Student: The target is the EfeO-type cupredoxin-like domain-containing protein from the Sinorhizobium/Ensifer group.

Its sequence is: MRAVILLTMVGTVSASVCHAGERRIGMAGMAYSPSMIEAKVGDMLVFVNDDTQAHNVLIATVGFSTDLGKQDPGSQTTLTVRKSGRFDVECVIHEGMHARVVVRP

The starting minibinder is: SEEAIRLFVEAVEILQREGPEEFIRFTEEHLIQNPVTRRLYQRYRASPEGGQRLMERIYRGHRRKFEEQRRRQ

The two are predicted to dock like this:
């Protein structure tokens, strides 16, 4: 019996680490990577703690303020950006651990 | 909220002018209900020197905006 499975579909392909409309931000070595992020309104920022220590995702910028709280090792936490502008991300545990996000329309 | 960040800016100014005791009283009265400003306060209480540096960096990013708002009021 010949395989008639001319599947018009190749199996799922893992293209990149992020889906369309996602921006991955790693936390390792007491730093965010990347530390400058460009995004568009509607994008989902995905904070991944690749470190062995806890970190934070705190945003104190007017119009964007939120505290996503403590990020334990291995955690993955998301934030959907809902308006254009610029904001900073801070780790309150580790001085100098900082990133900037620029959100275009 | 913008009001919480405005009160945070005022709290940092109190710390600079009046010192830790007045800052703590103001913050506990006005800022502990907001999760962002509460987190910054908690960091200050755990490490005043490091907490003040973090708060002052955030303050500097907002100072111009709230100086403009004061002129309009």
């Amino acid at each position: 019996m010949r395989a008639v499975i001319l599947l018009t579909m190749v199996g799922t392909v893992s293209a990149s680490v992020c889906h369309a409309g996602e921006r991955r931000i790693g936390m390792a070595g007491m730093a965010y990577s990347p530390s400058m992020i460009e995004a568009k309104v509607g994008d989902m920022l995905v904070f991944v703690n690749d470190d062995t220590q806890a970190h934070n995702v705190l945003i104190a910028t007017v119009g964007f303020s939120t505290d996503l709280g403590k990020q334990d090792p291995g955690s993955q936490t998301t934030l959907t950006v809902r308006k254009s502008g610029r904001f900073d991300v801070e780790c309150v545990i580790h001085e100098g651990m900082h990133a900037r996000v620029v959100v275009r329309p | 909220s913008e009001e919480a960040i405005r009160l945070f800016v005022e709290a940092v100014e109190i710390l600079q002018r009046e010192g830790p005791e007045e800052f703590i009283r103001f913050t506990e009265e006005h800022l502990i209900q907001n999760p962002v400003t509460r987190r910054l306060y908690q960091r200050y209480r755990a490490s005043p020197e490091g907490g003040q540096r973090l708060m002052e960096r955030i303050y500097r990013g907002h100072r111009r905006k709230f100086e403009e708002q004061r002129r309009r009021q």

Tutor: Every structure and binding outcome here is a prediction, with no measured affinity behind it.

Student: What happens in the first round, with R to K at position 53 of the binder?

Tutor: That is predicted to diminish binding sharply. R53, in helix 4, rests against the target's E95 and forms a salt bridge with it. With lysine, the binder cannot be placed reliably. Lysine is also positive, so arginine's longer reach or broad guanidinium group may matter. The starting design remains the current lead.

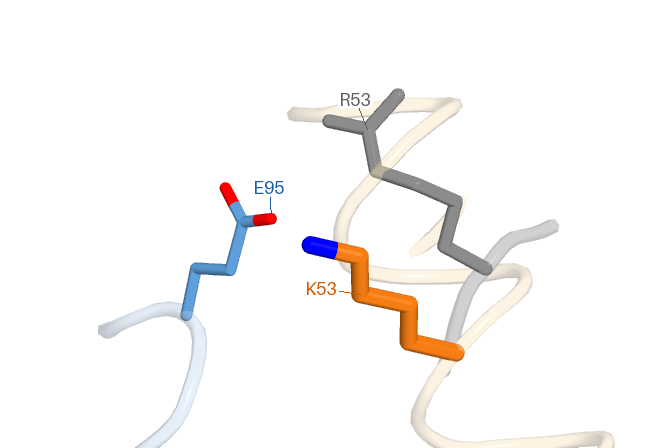
R to K at position 53 beside target E95, with the old side chain gray, the new one orange and the target's residues blue. The close-ups each come from a single predicted structure, whose polar contacts are dashed; the description keeps to bonds found in a majority of the models.

Student: And R to G at position 39?

Tutor: Predicted binding is greatly diminished. From helix 3, R39 lies against target L58, D67 and V92, making a salt bridge with D67. The variant has no dependable bound structure. Glycine removes the side chain behind all those contacts, and may also loosen the helix.

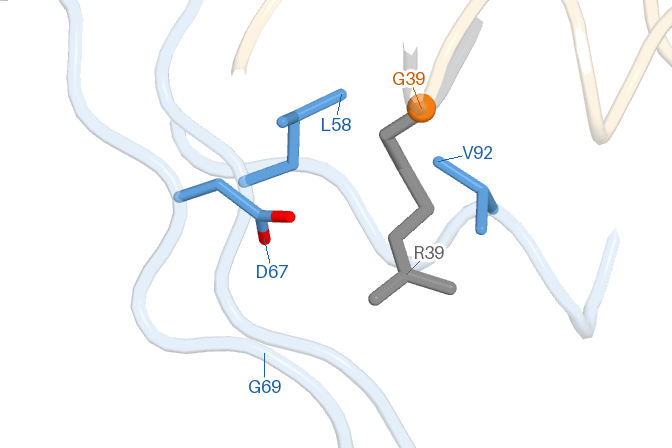
R to G at position 39, overlaid on the earlier design's pose, with target L58, D67, G69 and V92.

Student: What about K to Y at position 65?

Tutor: This substitution is predicted to boost binding. K65, in helix 4, only grazes V62 in a target loop, whereas tyrosine settles against it. An aromatic ring probably offers that nonpolar valine a better surface than a flexible, charged lysine does. Y65 becomes part of the current lead.

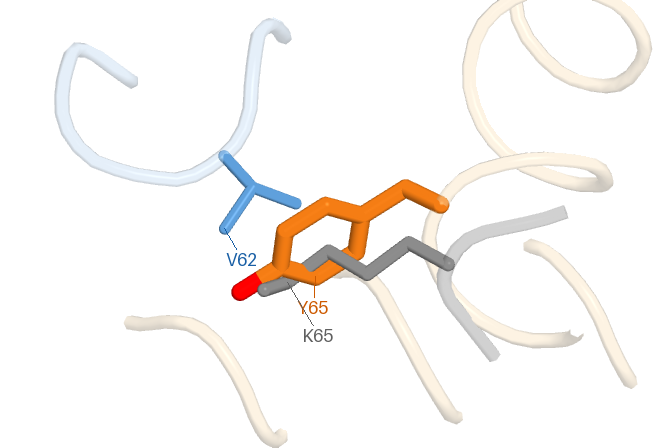
K to Y at position 65, next to target V62.

Student: Next come R to P at position 53 and R to E at position 57.

Tutor: Together they are predicted to diminish binding severely. In the current lead, R53 pairs with target E95, while R57 pairs with target E90 and leans on H98. No clear binding arrangement emerges for the variant. Proline could disrupt helix 4 and glutamate could repel E90, but their effects cannot be separated.

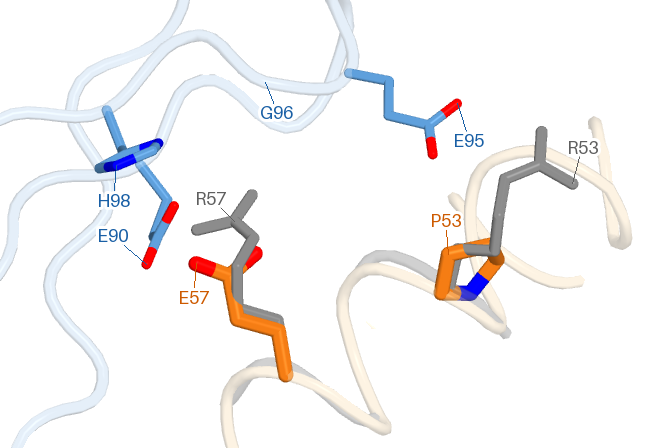
R to P at position 53 and R to E at position 57, overlaid on the earlier design's pose, with target E90, E95, G96 and H98.

Student: How about L to P at position 40 with R to A at position 43?

Tutor: Expect binding to be strongly diminished. Both sit in helix 3, where L40 contacts target L58, and R43 touches target V92 and hydrogen bonds to its backbone. The variant's placement is uncertain. Proline, which breaks a helix's hydrogen bonding, is a plausible cause, though this round does not isolate it.

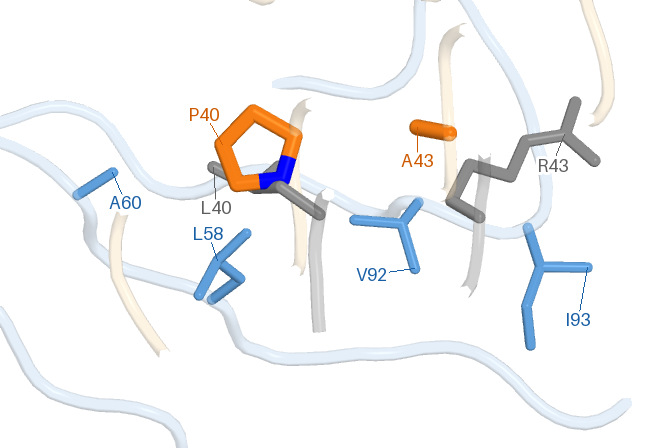
L to P at position 40 and R to A at position 43, with target L58, A60, V92 and I93.

Student: What of V to I at position 36 plus R to I at position 53?

Tutor: The pair is predicted to diminish binding heavily, and yields no trustworthy complex. Binder V36 nestles among target L58, A60, S65, T66 and D67, where even one more carbon might crowd the fit. Isoleucine at 53 also cannot form the salt bridge to target E95. Either could be responsible.

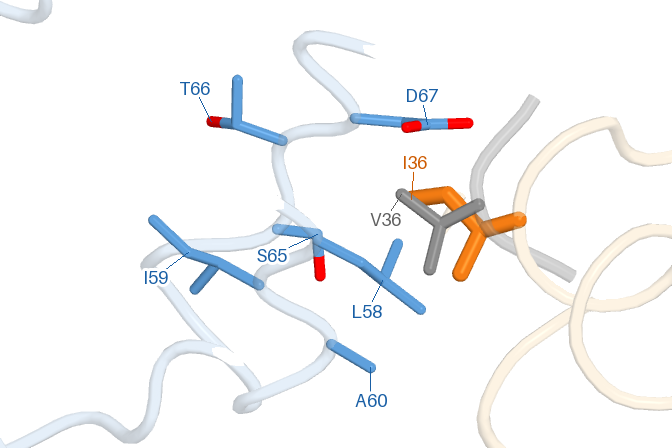
V to I at position 36, among target L58, I59, A60, S65, T66 and D67.

Student: And R to E at position 43 with R to A at position 53?

Tutor: Modelled binding is again greatly diminished. The arginines contact the target's V92 backbone and E95, respectively, and without them the binder's position is unresolved. Removing two positive charges and adding a negative one probably suits this acidic part of the target poorly.

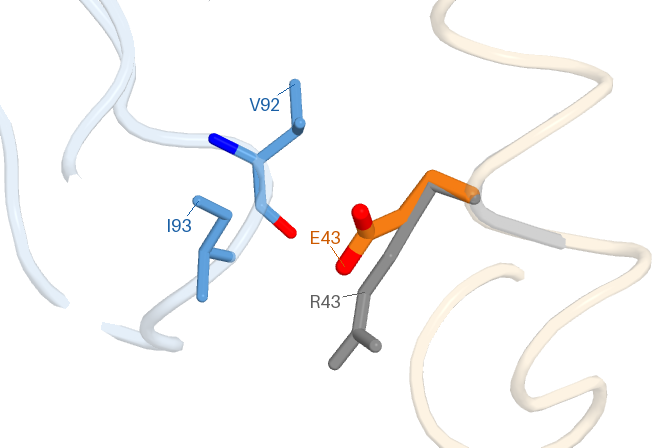
R to E at position 43, overlaid on the earlier design's pose, with target V92 and I93.

Student: What does I to M at position 58 do?

Tutor: It is predicted to diminish binding markedly. I58, in helix 4, sits against target A60 and E90, and the variant gives no reliable contacts to compare. Both side chains are hydrophobic, so shape may be the issue: methionine is longer, unbranched and more flexible.

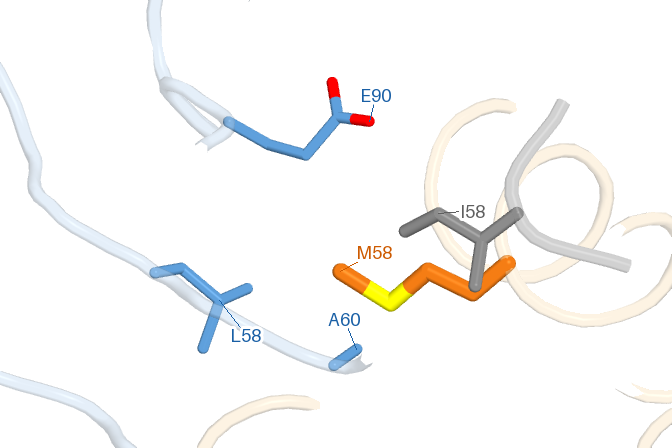
I to M at position 58, with target L58, A60 and E90.

Student: Then V to F at position 36, together with F to V at position 66?

Tutor: This exchange is predicted to diminish binding steeply, with no settled placement on the target. Phenylalanine may be too large for the spot V36 fills beside target L58 and A60. Meanwhile, valine in helix 4 may fall short of target V62, which F66 touches. Neither can be singled out.

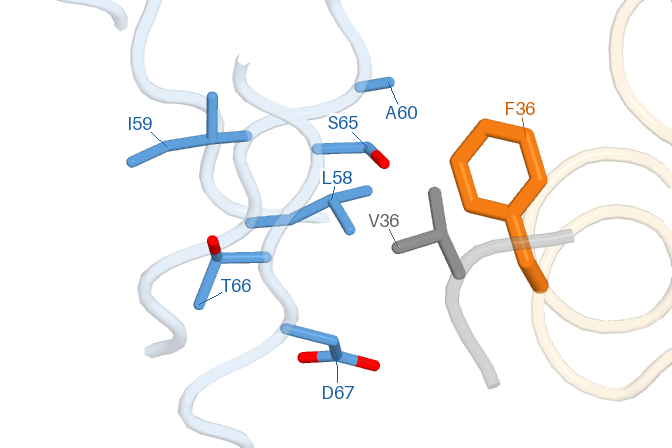
V to F at position 36, among target L58, I59, A60, S65, T66 and D67.

Student: How does I to A at position 5 fare?

Tutor: It gives a large predicted boost to binding. I5, in helix 1, contacts target A60 and V62, and alanine keeps only V62. Elsewhere, binder E2 eases away from target V62, I58 loses target E90, and H62 loses its hydrogen bond to the target's A60 backbone. These losses do not explain the gain, though a smaller residue might relieve crowding. The current lead now carries A5 and Y65.

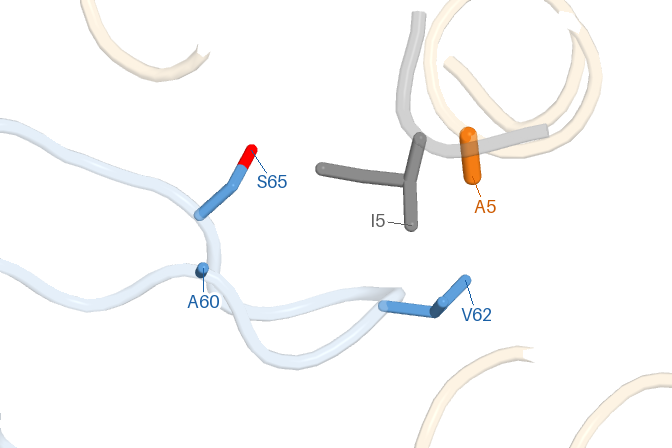
I to A at position 5, with target A60, V62 and S65.

Student: What about V to A at position 36 and Y to W at position 65?

Tutor: That combination is predicted to diminish binding greatly, and leaves the bound arrangement in doubt. Alanine could underfill V36's site around target L58 and A60, while tryptophan could be too bulky where Y65 meets target V62. The loss belongs to the pair.

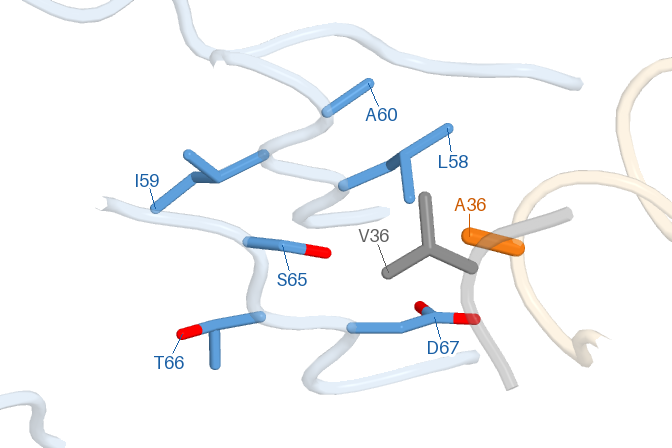
V to A at position 36, among target L58, I59, A60, S65, T66 and D67.

Student: And R to W at position 57?

Tutor: Binding is predicted to diminish drastically. R57 makes a salt bridge with E90 on a target strand, which a bulky, neutral tryptophan cannot replace. That is a likely reason, although there is no reliable structure of the variant complex to confirm it.

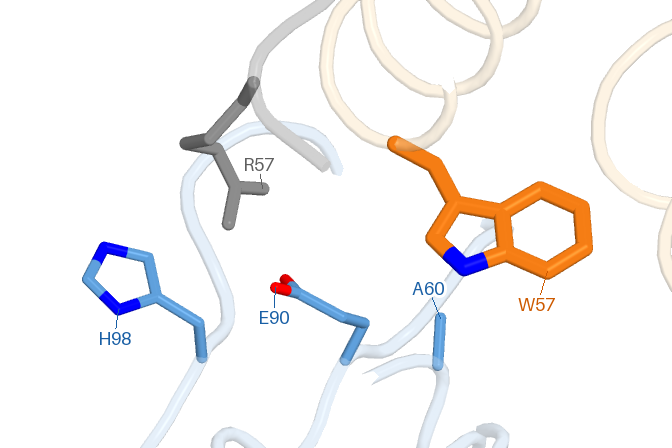
R to W at position 57, overlaid on the earlier design's pose, with target A60, E90 and H98.

Student: What comes of R to Q at position 53?

Tutor: Glutamine is predicted to diminish binding. It only brushes target E95, and the salt bridge from this position is gone. Binder R43 picks up a salt bridge to E95 and a hydrogen bond to the target's I93 backbone, while V36 and R39 lose their packing against target D67. The new contacts apparently fail to compensate. Neither glutamine nor lysine stands in for arginine here.

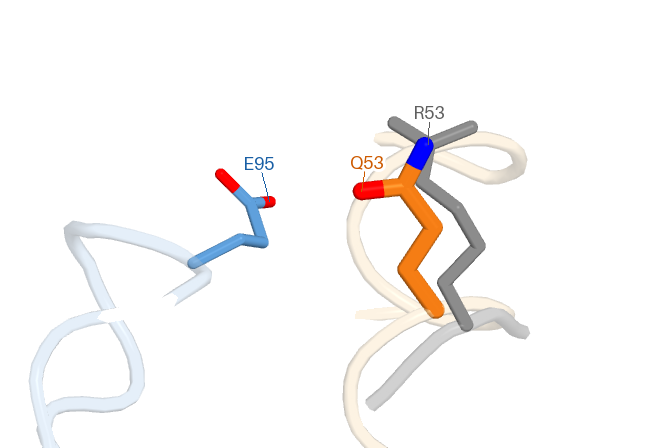
R to Q at position 53, beside target E95.

Student: Next is E to A at position 2 with L to G at position 54.

Tutor: These are predicted to diminish binding substantially, with no convincing fit to the target. Binder E2 hardly reaches target V62 by now, whereas L54 presses against target E90 and V92. Glycine would remove that packing and could destabilize helix 4, making it the likelier cause, though it is not tested alone.

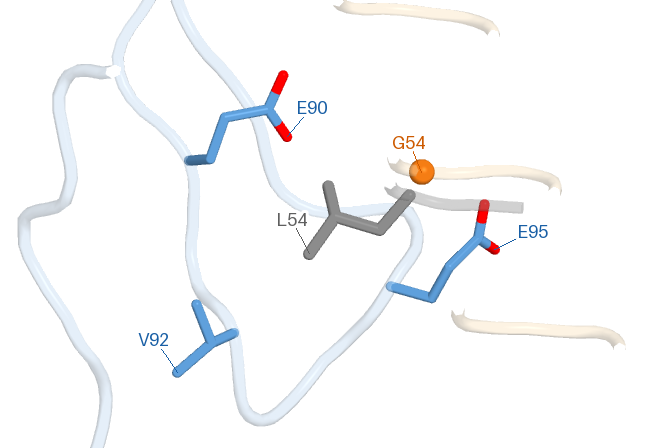
L to G at position 54, with target E90, V92 and E95.

Student: How about R to K at position 43?

Tutor: Predicted binding is essentially unchanged. Lysine keeps both the contact and the backbone hydrogen bond with target V92, adding a hydrogen bond to the I93 backbone and a salt bridge with E95. Binder R57 also gains a bond to the E95 backbone. However, binder R53 loses packing against E95, as do V36 and R39 against target D67. Gains and losses seem to cancel, and the current lead keeps R43.

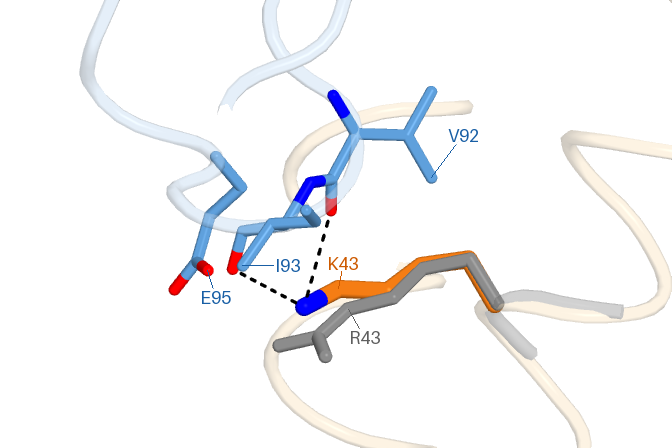
R to K at position 43, with target V92, I93 and E95.

Student: What about Q to R at position 52 and I to V at position 58?

Tutor: The two are predicted to diminish binding. Position 52, in helix 4, makes no consistent target contact with either residue. Valine at 58 still touches target A60, while binder V36 loses target D67. The smaller valine may fill its space less well, but the contacts do not settle the cause.

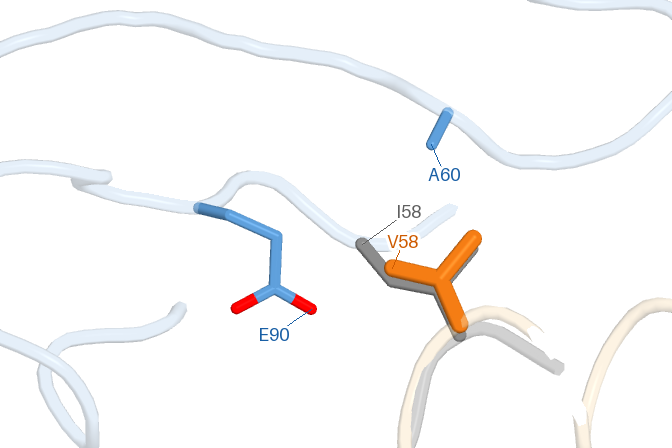
I to V at position 58, with target A60 and E90.

Student: And R to E at position 43 by itself?

Tutor: Alone, it is predicted to diminish binding sharply. Glutamate still lies against target V92 but loses the hydrogen bond to its backbone. Since lysine is tolerated and can reach target E95 from here, repulsion between the two glutamates is a reasonable inference.

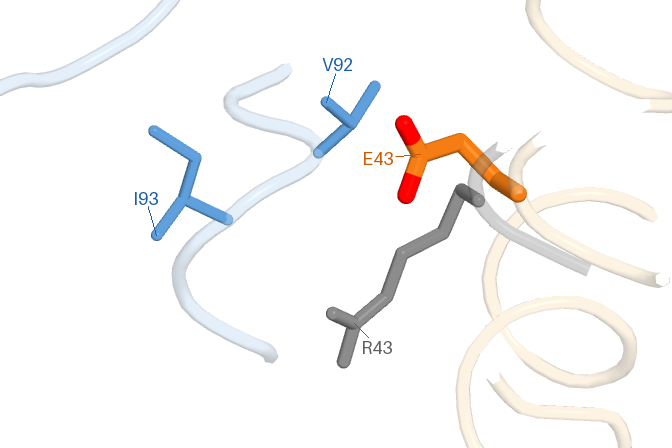
R to E at position 43, with target V92 and I93.

Student: What happens with V to Y at position 36?

Tutor: Computed binding is strongly diminished. Tyrosine keeps target L58 and A60 but loses S65, T66 and D67. Binder R39 comes away from target L58 and V92 and hydrogen bonds to N56. New contacts from binder R43 to target E95 and from R57 to target H98 do not make up for it. The large ring seems to disturb how helix 3 sits.

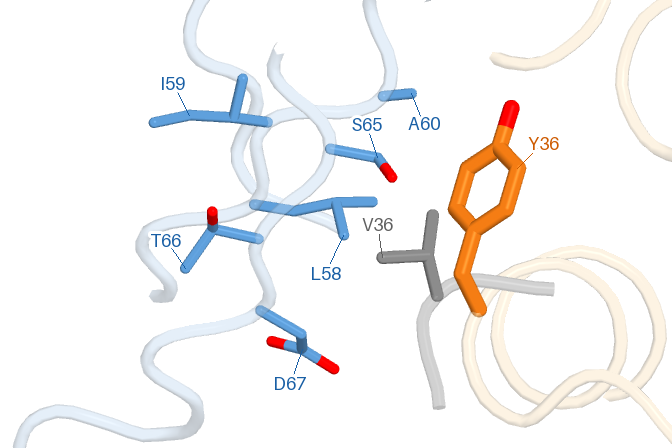
V to Y at position 36, among target L58, I59, A60, S65, T66 and D67.

Student: And T to Y at position 37 with R to G at position 43?

Tutor: This pair is predicted to boost binding. T37, in helix 3, has no lasting target contact, and tyrosine just skims target A60. Glycine at 43 gives up the backbone hydrogen bond and most of the contact with target V92, while binder R57 gains a hydrogen bond to the target's E95 backbone. These shifts do not clearly explain the gain, and neither substitution can take the credit alone. Both enter the current lead.

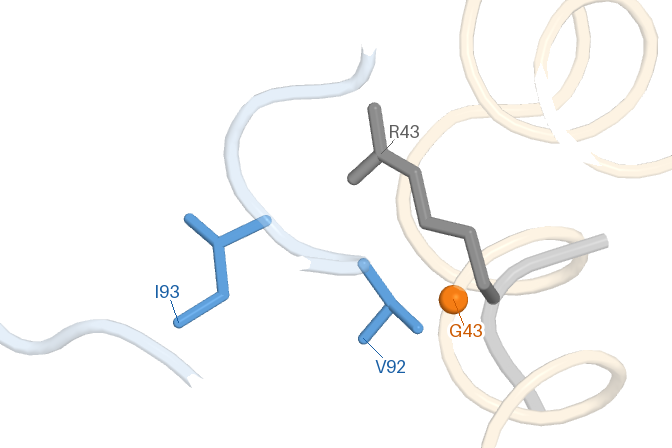
R to G at position 43, with target V92 and I93.

Student: Which design ranks highest overall?

Tutor: That one, combining I to A at position 5, T to Y at position 37, R to G at position 43 and K to Y at position 65. Together they are predicted to boost binding greatly over the start, and the interface is modelled with confidence.

Its sequence is: SEEAARLFVEAVEILQREGPEEFIRFTEEHLIQNPVYRRLYQGYRASPEGGQRLMERIYRGHRRYFEEQRRRQ

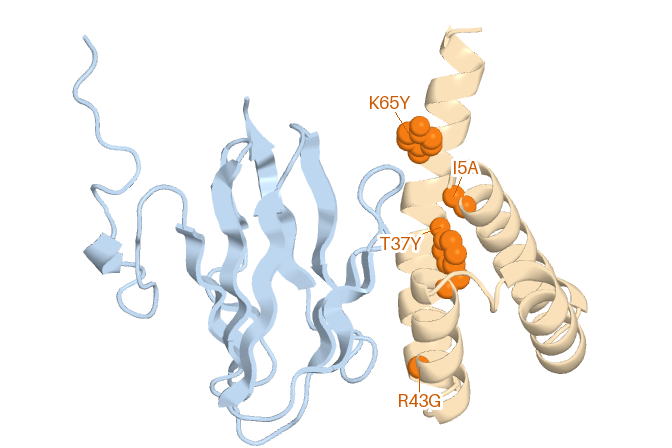
The whole final complex, with the target pale blue, the binder pale orange and the side chains that differ from the start as orange spheres.

Student: So what does this target want from a binder?

Tutor: The predictions favor arginines facing its acidic residues: binder R39 at target D67, R53 at E95 and R57 at E90. Between them, they favor closely fitting aliphatic side chains, with V36 against target L58, A60, S65 and T66, and I58 against A60. Binder L40 on target L58 and binder L54 on target E90 and V92 complete that surface, though their evidence comes only from paired substitutions. Around target V62, the preference is for a small alanine at binder position 5 and tyrosine at 65, alongside H62.

They argue against replacing those three arginines, even with lysine at 53, and against an aromatic ring at 36, methionine at 58 or a negative charge at 43. Variants with proline in the contact helices also fare poorly, as do those with glycine at 39 or 54. Position 43 is otherwise more forgiving, accepting arginine, lysine or, in the company of Y37, glycine.